# Side-chain changes in a nanobody designed against a hemerythrin domain-containing protein

The target was a hemerythrin domain-containing protein from Wohlfahrtiimonas.

Target sequence: MKRDPRLIEFSREHHSALKLGLLIKNSDDLPLLIKEIKKAKGMLLNHFAEEETDLLSIMNEMNSPNLVAQFESDHKQLRAYLHQSELALDDVKAFGALLTSHSRFEEKELFQAIQAYWAETETGNQ

Starting nanobody (the binder), numbered sequentially along the chain: QVQLVESGGGLVQAGDSLRLSCAASGRPISFYNVGWFRQALGKEREFVAVIGWRGNRTYYTDSVKGRFTISRDNAKNTVYLQMNSLKPEDTAVYYCARSLSTNIEVLLQEGGYTYWGQGTQVTVSS

Computed backbone of the complex, before any changes:
């Protein structure tokens, strides 16, 4: 399914998150990884906040409690990593893995469901 | 850091015109439906107008039809409310808000919106 224009900016942010996740997977250079996570922190926190505000509203219209549960759980855990003052390499690796799996969940499951919902409701209500 | 900032309010006389602006920062407004609401002293916030994210669908509350025009300029990341033939009963704080909902019945109610501006006062004296 083609990405809906209303989700394209979120998807671009996911591509940035996936690049960071890949760097984390492929490197053990902790000072480098901490630097790159710090550079991404502002974008990631804003991304989570905007998704929670706008997309939770849509998920509630869809009555999609399983999507909500995964979405909220992943955001909570990712925020917890981003707010840690010190991250060991194992913590960084866990963060990168979660960031990757969460970004894929949103692209492959959440956004697909939202687009299907919008397609149905726009046809019926517009 | 999404923000919606209303401007253009003021004290005017009955029959005058004002143009309100809703300037967005952060994520582009171009993919959001944008509504204007107003709240008179001692009353609940009420729907005034909404423009669809494509810009081709508009809805107005009955009391402003023919007098108010909602429009958008995506290049300036701004939505406008042109208010002509103002009446004392148009006196209120005017708010803009945005939504990703595709359900028009939801968009006619304040509960359908996820980010709100701080408001701009419009006072129409007789």
């Amino acid at each position: 399914m083609k990405r809906d224009p209303r989700l394209i900016e979120f998807s671009r942010e996911h591509h940035s998150a996936l690049k960071l996740g890949l760097l984390i997977k492929n490197s053990d250079d902790l000072p480098l990884l901490i630097k790159e996570i710090k550079k991404a922190k502002g974008m990631l926190l804003n991304h989570f906040a905007e998704e929670e505000t706008d997309l939770l509203s849509i998920m509630n219209e869809m009555n999609s409690p399983n999507l909500v549960a995964q979405f909220e759980s992943d955001h909570k855990q990712l925020r917890a990593y981003l707010h840690q003052s010190e991250l060991a390499l194992d913590d960084v690796k866990a963060f990168g893995a979660l960031l990757t799996s969460h970004s894929r969940f949103e692209e492959k499951e959440l956004f697909q469901a939202i687009q299907a919902y919008w397609a149905e409701t726009e046809t019926g209500n517009q | 850091q999404v923000q919606l900032v209303e401007s253009g309010g003021g004290l005017v006389q009955a029959g005058d015109s004002l143009r309100l602006s809703c300037a967005a920062s952060g994520r582009p407004i171009s993919f959001y439906n944008v509504g204007w609401f107003r709240q008179a002293l001692g009353k609940e916030r009420e729907f005034v107008a909404v423009i669809g994210w494509r810009g081709n669908r508009t809805y107005y509350t009955d009391s402003v039809k023919g007098r108010f025009t909602i429009s958008r300029d995506n290049a300036k990341n701004t939505v406008y409310l042109q208010m002509n033939s103002l009446k004392p009963e148009d006196t209120a704080v005017y708010y803009c808000a945005r939504s990703l909902s595709t359900n028009i019945e939801v968009l006619l109610q304040e509960g359908g919106y996820t980010y709100w501006g701080q408001g701009t006062q419009v006072t129409v004296s007789s």

All structures, and all judgements of whether a change strengthened, weakened or preserved binding, were computed rather than measured.

## 1. Positions 27 and 114

Changing R to K at position 27 in CDR1 and T to N at position 114 in CDR3 left predicted binding about level with the starting design. R27 had lain against target F10 and E50 and formed salt bridges with E13 and E50. K27 reached only E50, which the binder's framework residue V2 no longer touched. N114 stayed against target T53 but hydrogen-bonded to S57 instead of D54. The retained positive charge may have softened the losses. Neither change was kept.

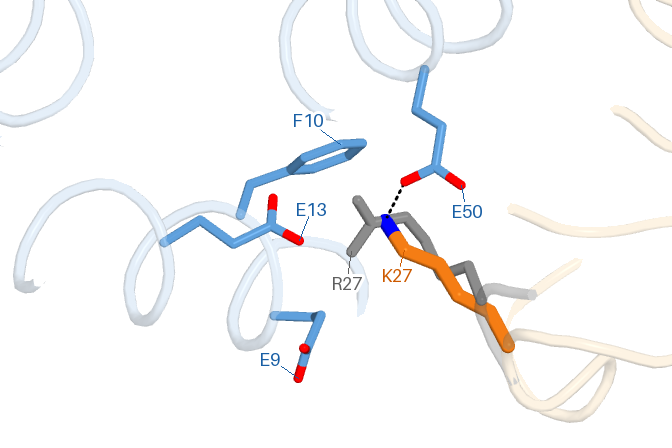
R to K at position 27 near target E9, F10, E13 and E50, with the old side chain gray, the new one orange and target residues blue. The close-ups each come from a single predicted structure, whose polar contacts are dashed; the text goes by what most predictions agree on, which may be fewer bonds.

## 2. Positions 114 and 115

With T to V at position 114 and Y to E at position 115, both in CDR3, the binder was predicted to hold the target about as firmly as before. V114 still met target T53 but lacked the hydroxyl that had bonded to D54, and E115 only grazed T53, where the tyrosine had rested. Binder V106 gained contact with target E61, while V2 lost E50. The original contacts at 114 and 115 appeared dispensable, but the pair offered no gain and was dropped.

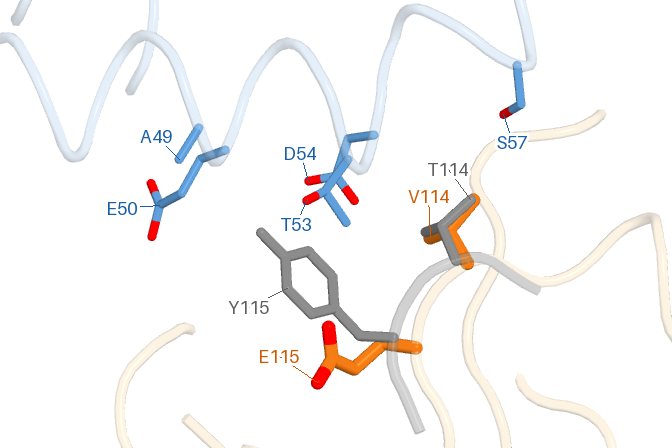
T to V at position 114 and Y to E at position 115, beside target T53, D54 and S57.

## 3. Position 100

Introducing L to Y at position 100 in CDR3 sharply decreased predicted affinity. L100 had nestled among target R6, D54, I58 and W118, with a backbone hydrogen bond to W118. The variant could not be placed reliably on the target. The longer, rigid, hydroxyl-bearing ring probably did not fit this partly hydrophobic site, and leucine was retained.

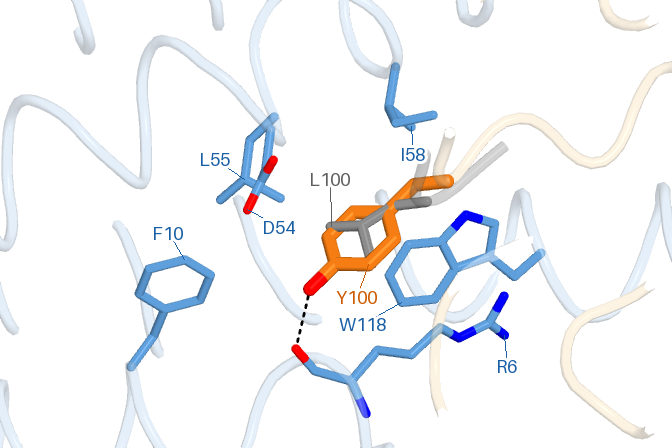
L to Y at position 100 among target R6, F10, D54, L55, I58 and W118.

## 4. Positions 101 and 104

Following S to A at position 101 and I to V at position 104, both in CDR3, the complex showed greatly impaired predicted binding. No dependable arrangement emerged. S101 had hydrogen-bonded to target E61, whereas I104 had only brushed N125. Loss of the serine hydroxyl was a plausible cause, although the changes were not separated. Both were discarded.

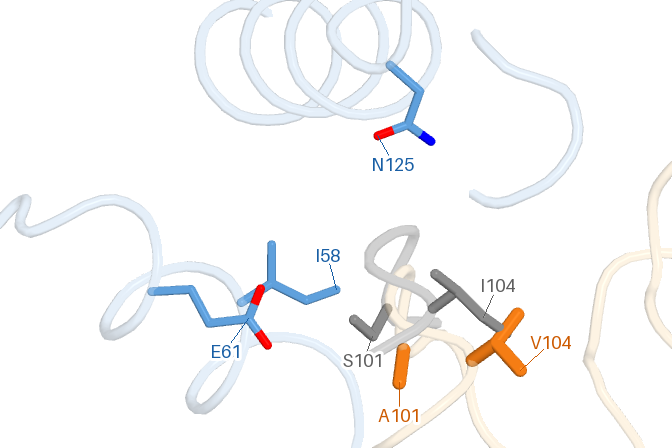
S to A at position 101 and I to V at position 104, near target I58, E61 and N125.

## 5. Positions 102 and 106

Changing T to R at position 102 and V to P at position 106, both in CDR3, worsened predicted binding relative to the best design so far. T102 had contacted target W118 and E122 and hydrogen-bonded to T121; R102 lay against Y117 and E122. P106 lost the valine's faint contact with target E61. Binder R57 gained contacts with target G124 and N125, but binder L100 lost W118 and S101 lost its bond to E61. The long arginine or the constraining proline may have displaced the loop, and neither was kept.

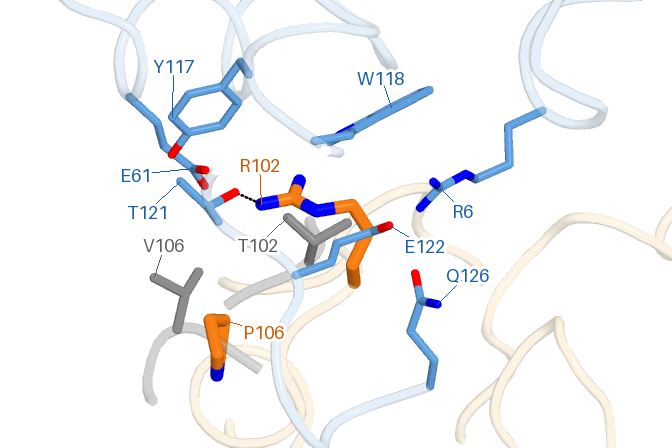
T to R at position 102 and V to P at position 106, with target E61, Y117, W118, T121 and E122.

## 6. Positions 32 and 102

With Y to W at position 32 in CDR1 and T to Y at position 102, the binder was predicted to hold the target far less firmly. Y32 had rested against target D54 and hydrogen-bonded to it, while T102 had sat by W118, T121 and E122. Both replacements added bulk, which may have crowded the interface, but the variant had no trustworthy placement from which to tell. The pair was rejected.

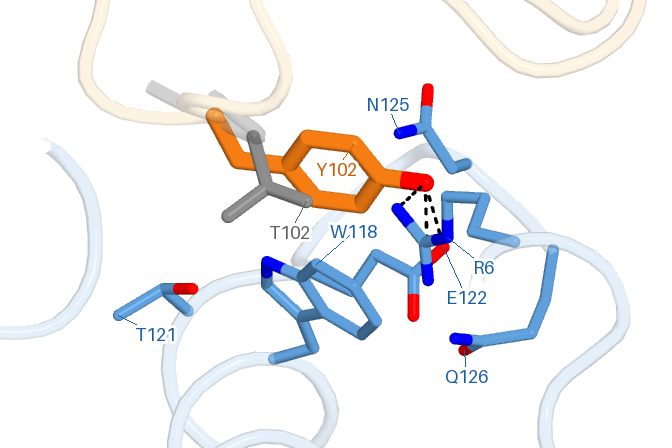
T to Y at position 102 near target W118, T121 and E122.

## 7. Position 27

Introducing R to H at position 27 decreased predicted affinity. H27 touched and hydrogen-bonded to target E50, but lost the arginine's salt bridges and its contact with F10. Binder V2 and Y32 also lost packing against target E50 and D54, respectively. Short and mostly uncharged, histidine probably suited this acidic patch less well than arginine or lysine. R27 stayed.

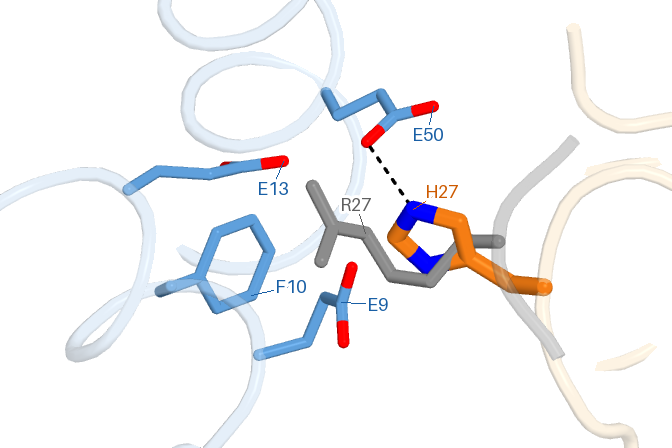
R to H at position 27 beside target E9, F10, E13 and E50.

## 8. Positions 53 and 114

Following W to F at position 53 in CDR2 and T to N at position 114, the complex showed impaired predicted binding. Binder W53 had covered target P5 and R6; the smaller F53 met R6 and E122. N114 again exchanged a hydrogen bond to target D54 for one to S57. Since N114 had been tolerated in trial 1, albeit with another partner change, the smaller ring was the likelier cause. Neither change was kept.

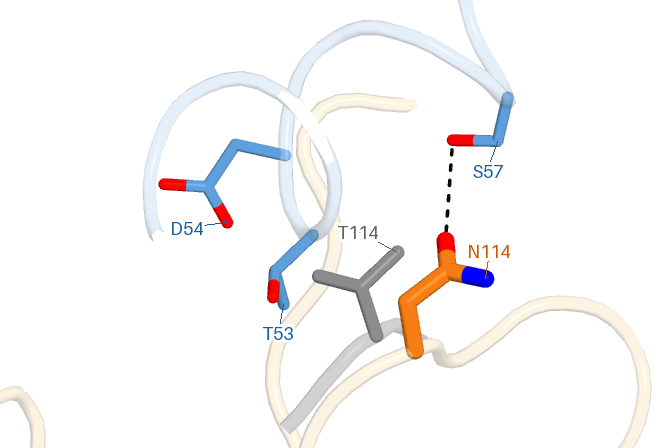
T to N at position 114 beside target T53, D54 and S57.

## 9. Positions 102 and 106

Changing T to V at position 102 and V to L at position 106 improved predicted binding over the best design so far. V102 gave up the hydrogen bond to target T121 but lay against Y117, W118, T121 and E122, and its backbone bonded to N125. L106 settled against target E61, which valine had scarcely reached. A threonine-sized nonpolar group may have suited the aromatic surface, and leucine added reach, but their contributions were not separated. Both were carried forward.

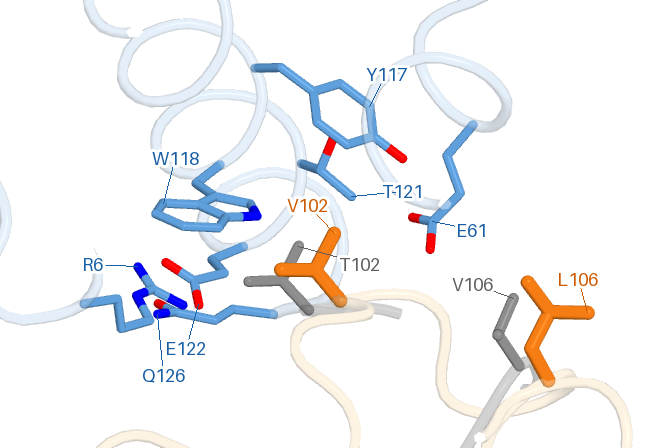
T to V at position 102 and V to L at position 106, with target E61, Y117, W118, T121 and E122.

## 10. Positions 32 and 98

With Y to V at position 32 and R to E at position 98 in CDR3, the binder was predicted to hold the target much less firmly. Both original residues had engaged target D54, Y32 through packing and a hydrogen bond and R98 through a salt bridge. The variant found no convincing position on the target. Removing both partners while bringing a negative charge near D54 probably explained this, and the pair was discarded.

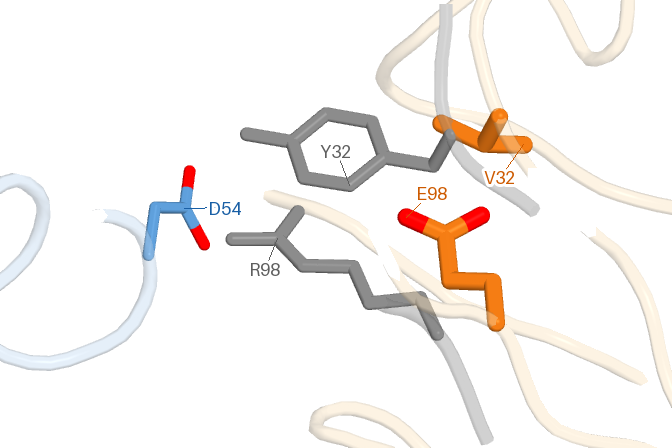
Y to V at position 32 and R to E at position 98, beside target D54.

## 11. Positions 100 and 102

Introducing L to I at position 100 and V to L at position 102 greatly decreased predicted affinity. L100 and V102 had both contacted target W118 and its surroundings, and the variant could not be modelled reliably in complex. Both replacements remained hydrophobic, suggesting that branching or length mattered at one or both sites. Neither was kept.

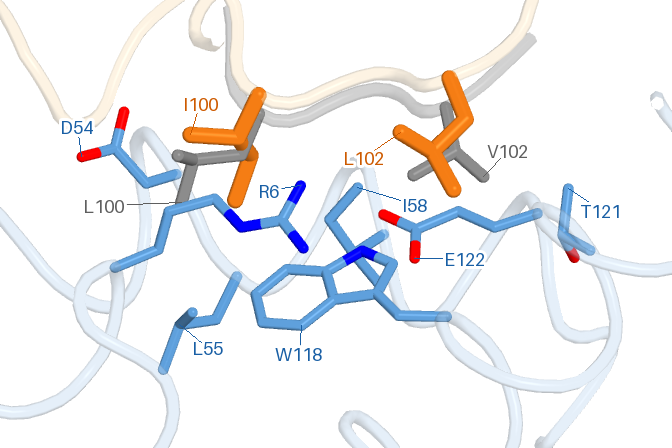
L to I at position 100 and V to L at position 102, near target R6, I58, W118, T121 and E122.

## 12. Positions 32 and 98

Following Y to L at position 32 and R to E at position 98, the complex showed severely impaired predicted binding. Its geometry was again uncertain. Leucine, although larger than valine, could not replace the tyrosine's hydrogen bond to target D54, and E98 presumably repelled that residue. Both changes were dropped.

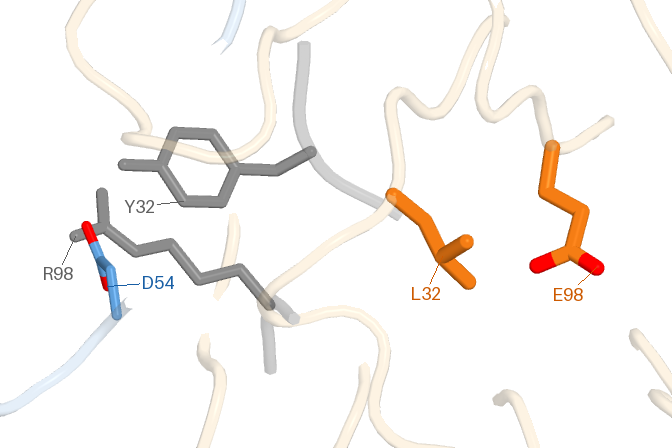
Y to L at position 32 and R to E at position 98, beside target D54.

## 13. Position 32

Changing Y to Q at position 32 worsened predicted binding relative to the best design so far. Although glutamine can donate hydrogen bonds, Q32 made no lasting contact with the target. This single change suggested that the tyrosine's ring was useful both for meeting target D54 and for positioning its hydroxyl. Y32 was retained.

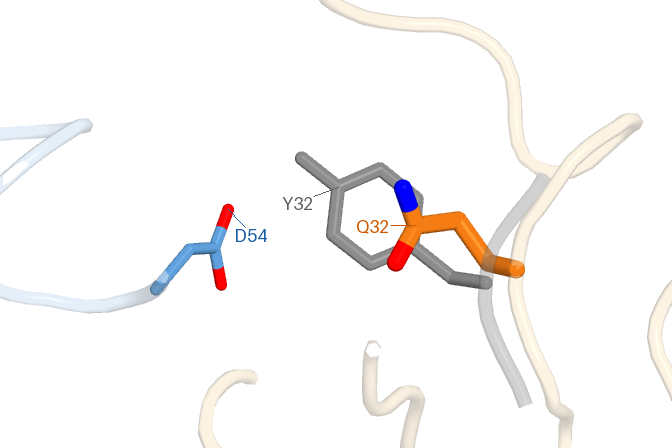
Y to Q at position 32 beside target D54.

## 14. Positions 32 and 115

With Y to D at position 32 and Y to E at position 115, the binder was predicted to hold the target far less firmly. The tyrosines had contacted target D54 and T53, respectively, and no credible bound structure emerged without them. E115 had been tolerated in trial 2, so a negative charge facing D54 from position 32 was the stronger suspect. The pair was rejected.

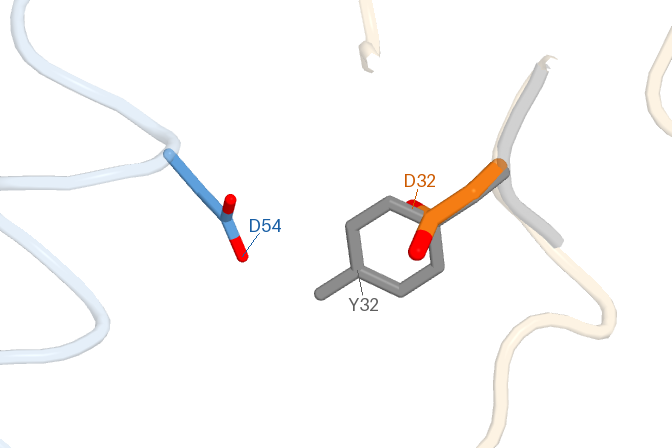
Y to D at position 32 beside target D54, with the variant laid onto the earlier design's pose.

## 15. Positions 32 and 98

Introducing Y to W at position 32 and R to N at position 98 decreased predicted affinity. W32 lay against target D54 without hydrogen-bonding to it, and N98 had no persistent target contact. Binder R27 and Y115 took up polar contacts with D54, and the backbone of binder Q1 bonded to target E50, but R27 lost F10 and E13. The rearrangement apparently compensated only in part, and neither change was kept.

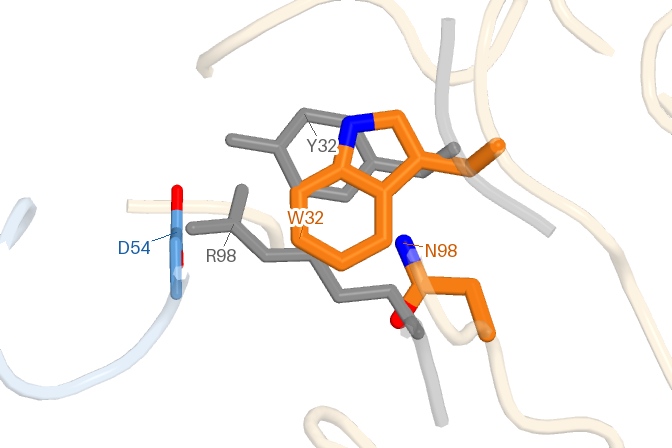
Y to W at position 32 and R to N at position 98, beside target D54.

## 16. Position 31

Following F to N at position 31 in CDR1, the complex showed improved predicted binding. F31 had touched P5 and R6 in a target loop, whereas N31 touched only R6. The contacts alone did not explain the gain, although a small polar side chain may have been better suited beside the charged arginine. N31 was carried forward.

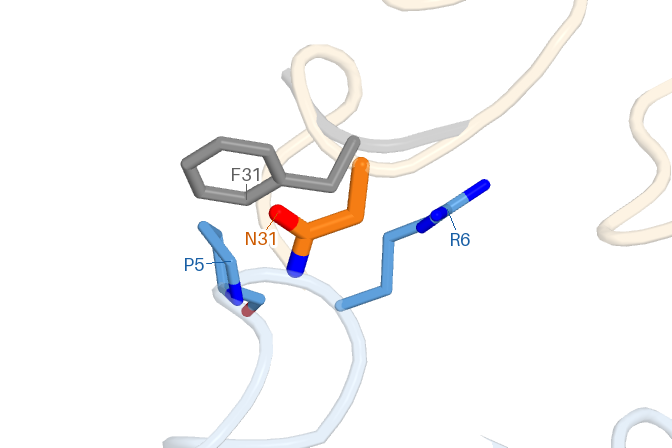
F to N at position 31 beside target P5 and R6.

## 17. Positions 101 and 110

Changing S to T at position 101 and E to P at position 110, both in CDR3, left predicted binding about level with the best design so far. T101 preserved the hydroxyl and its hydrogen bond to target E61. Neither residue at position 110 engaged the target consistently. The pair was not adopted.

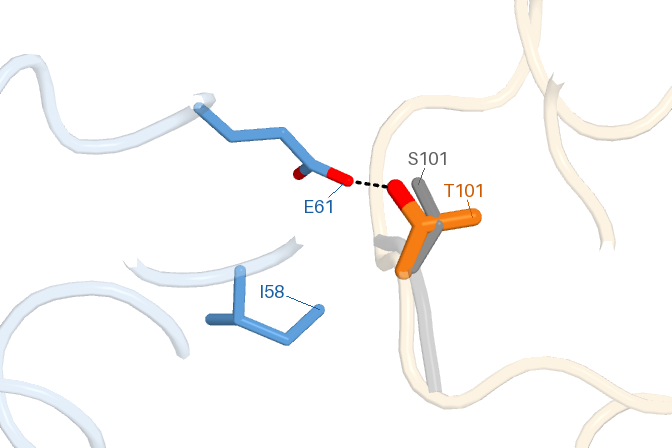
S to T at position 101 near target I58 and E61.

## 18. Positions 99 and 101

With S to T at both positions 99 and 101 in CDR3, the binder was predicted to hold the target more firmly. T101 again bonded to target E61, position 99 remained without a stable target contact, and binder V102 lost its contact with target Y117. These contacts did not account for the improvement. The branched threonines may have steadied the loop, but neither was tested alone. Both were kept.

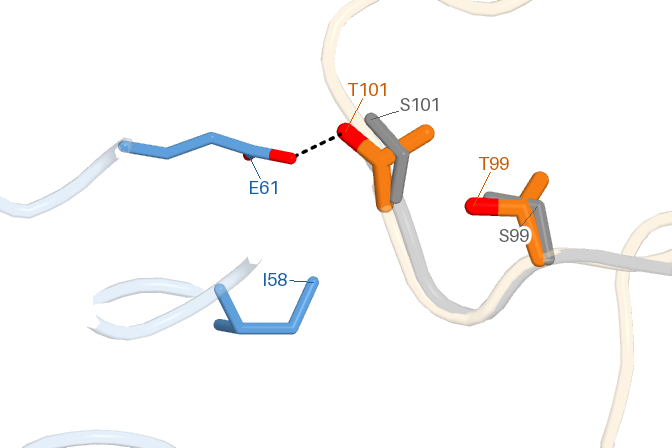
S to T at positions 99 and 101, with target I58 and E61.

## The best design and what the predictions favored

Trial 18 gave the best design overall, with a confidently modelled interface and far better predicted binding than the start. It carried F to N at position 31, S to T at positions 99 and 101, T to V at position 102 and V to L at position 106.

Final sequence: QVQLVESGGGLVQAGDSLRLSCAASGRPISNYNVGWFRQALGKEREFVAVIGWRGNRTYYTDSVKGRFTISRDNAKNTVYLQMNSLKPEDTAVYYCARTLTVNIELLLQEGGYTYWGQGTQVTVSS

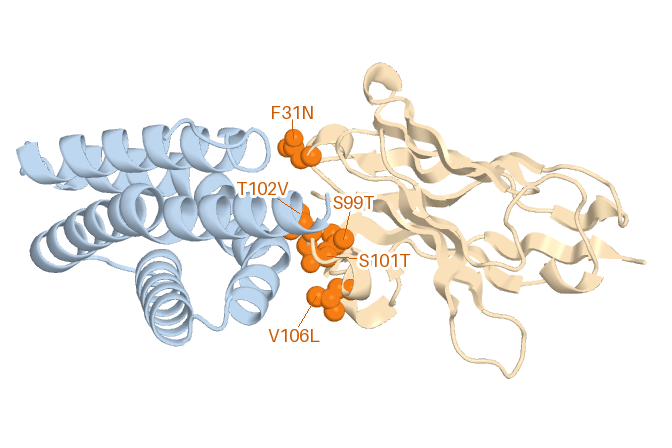
The final complex, with the target pale blue, the binder pale orange and side chains differing from the start as orange spheres.

The predictions favored positive charges and hydrogen-bond donors facing the target's acidic helical surface. In the final model, binder R27 formed salt bridges with target E9, E13 and E50, binder Y32 and R98 held target D54, and the hydroxyl of binder T101 bonded to target E61. Around target W118, they favored closely fitting aliphatic side chains, L at binder position 100 and V at 102, with L at 106 reaching target E61. Beside target R6, they preferred N to F at binder position 31 and, less certainly, W to F at 53. Binder positions 114 and 115 appeared more tolerant.

The predictions argued against replacing Y32, placing acidic residues near target D54, putting histidine at binder position 27, removing the hydroxyl at 101, or enlarging or reshaping the favored side chains at 100 and 102. Several of these cautions rested on paired changes, so they applied most securely to the combinations tested.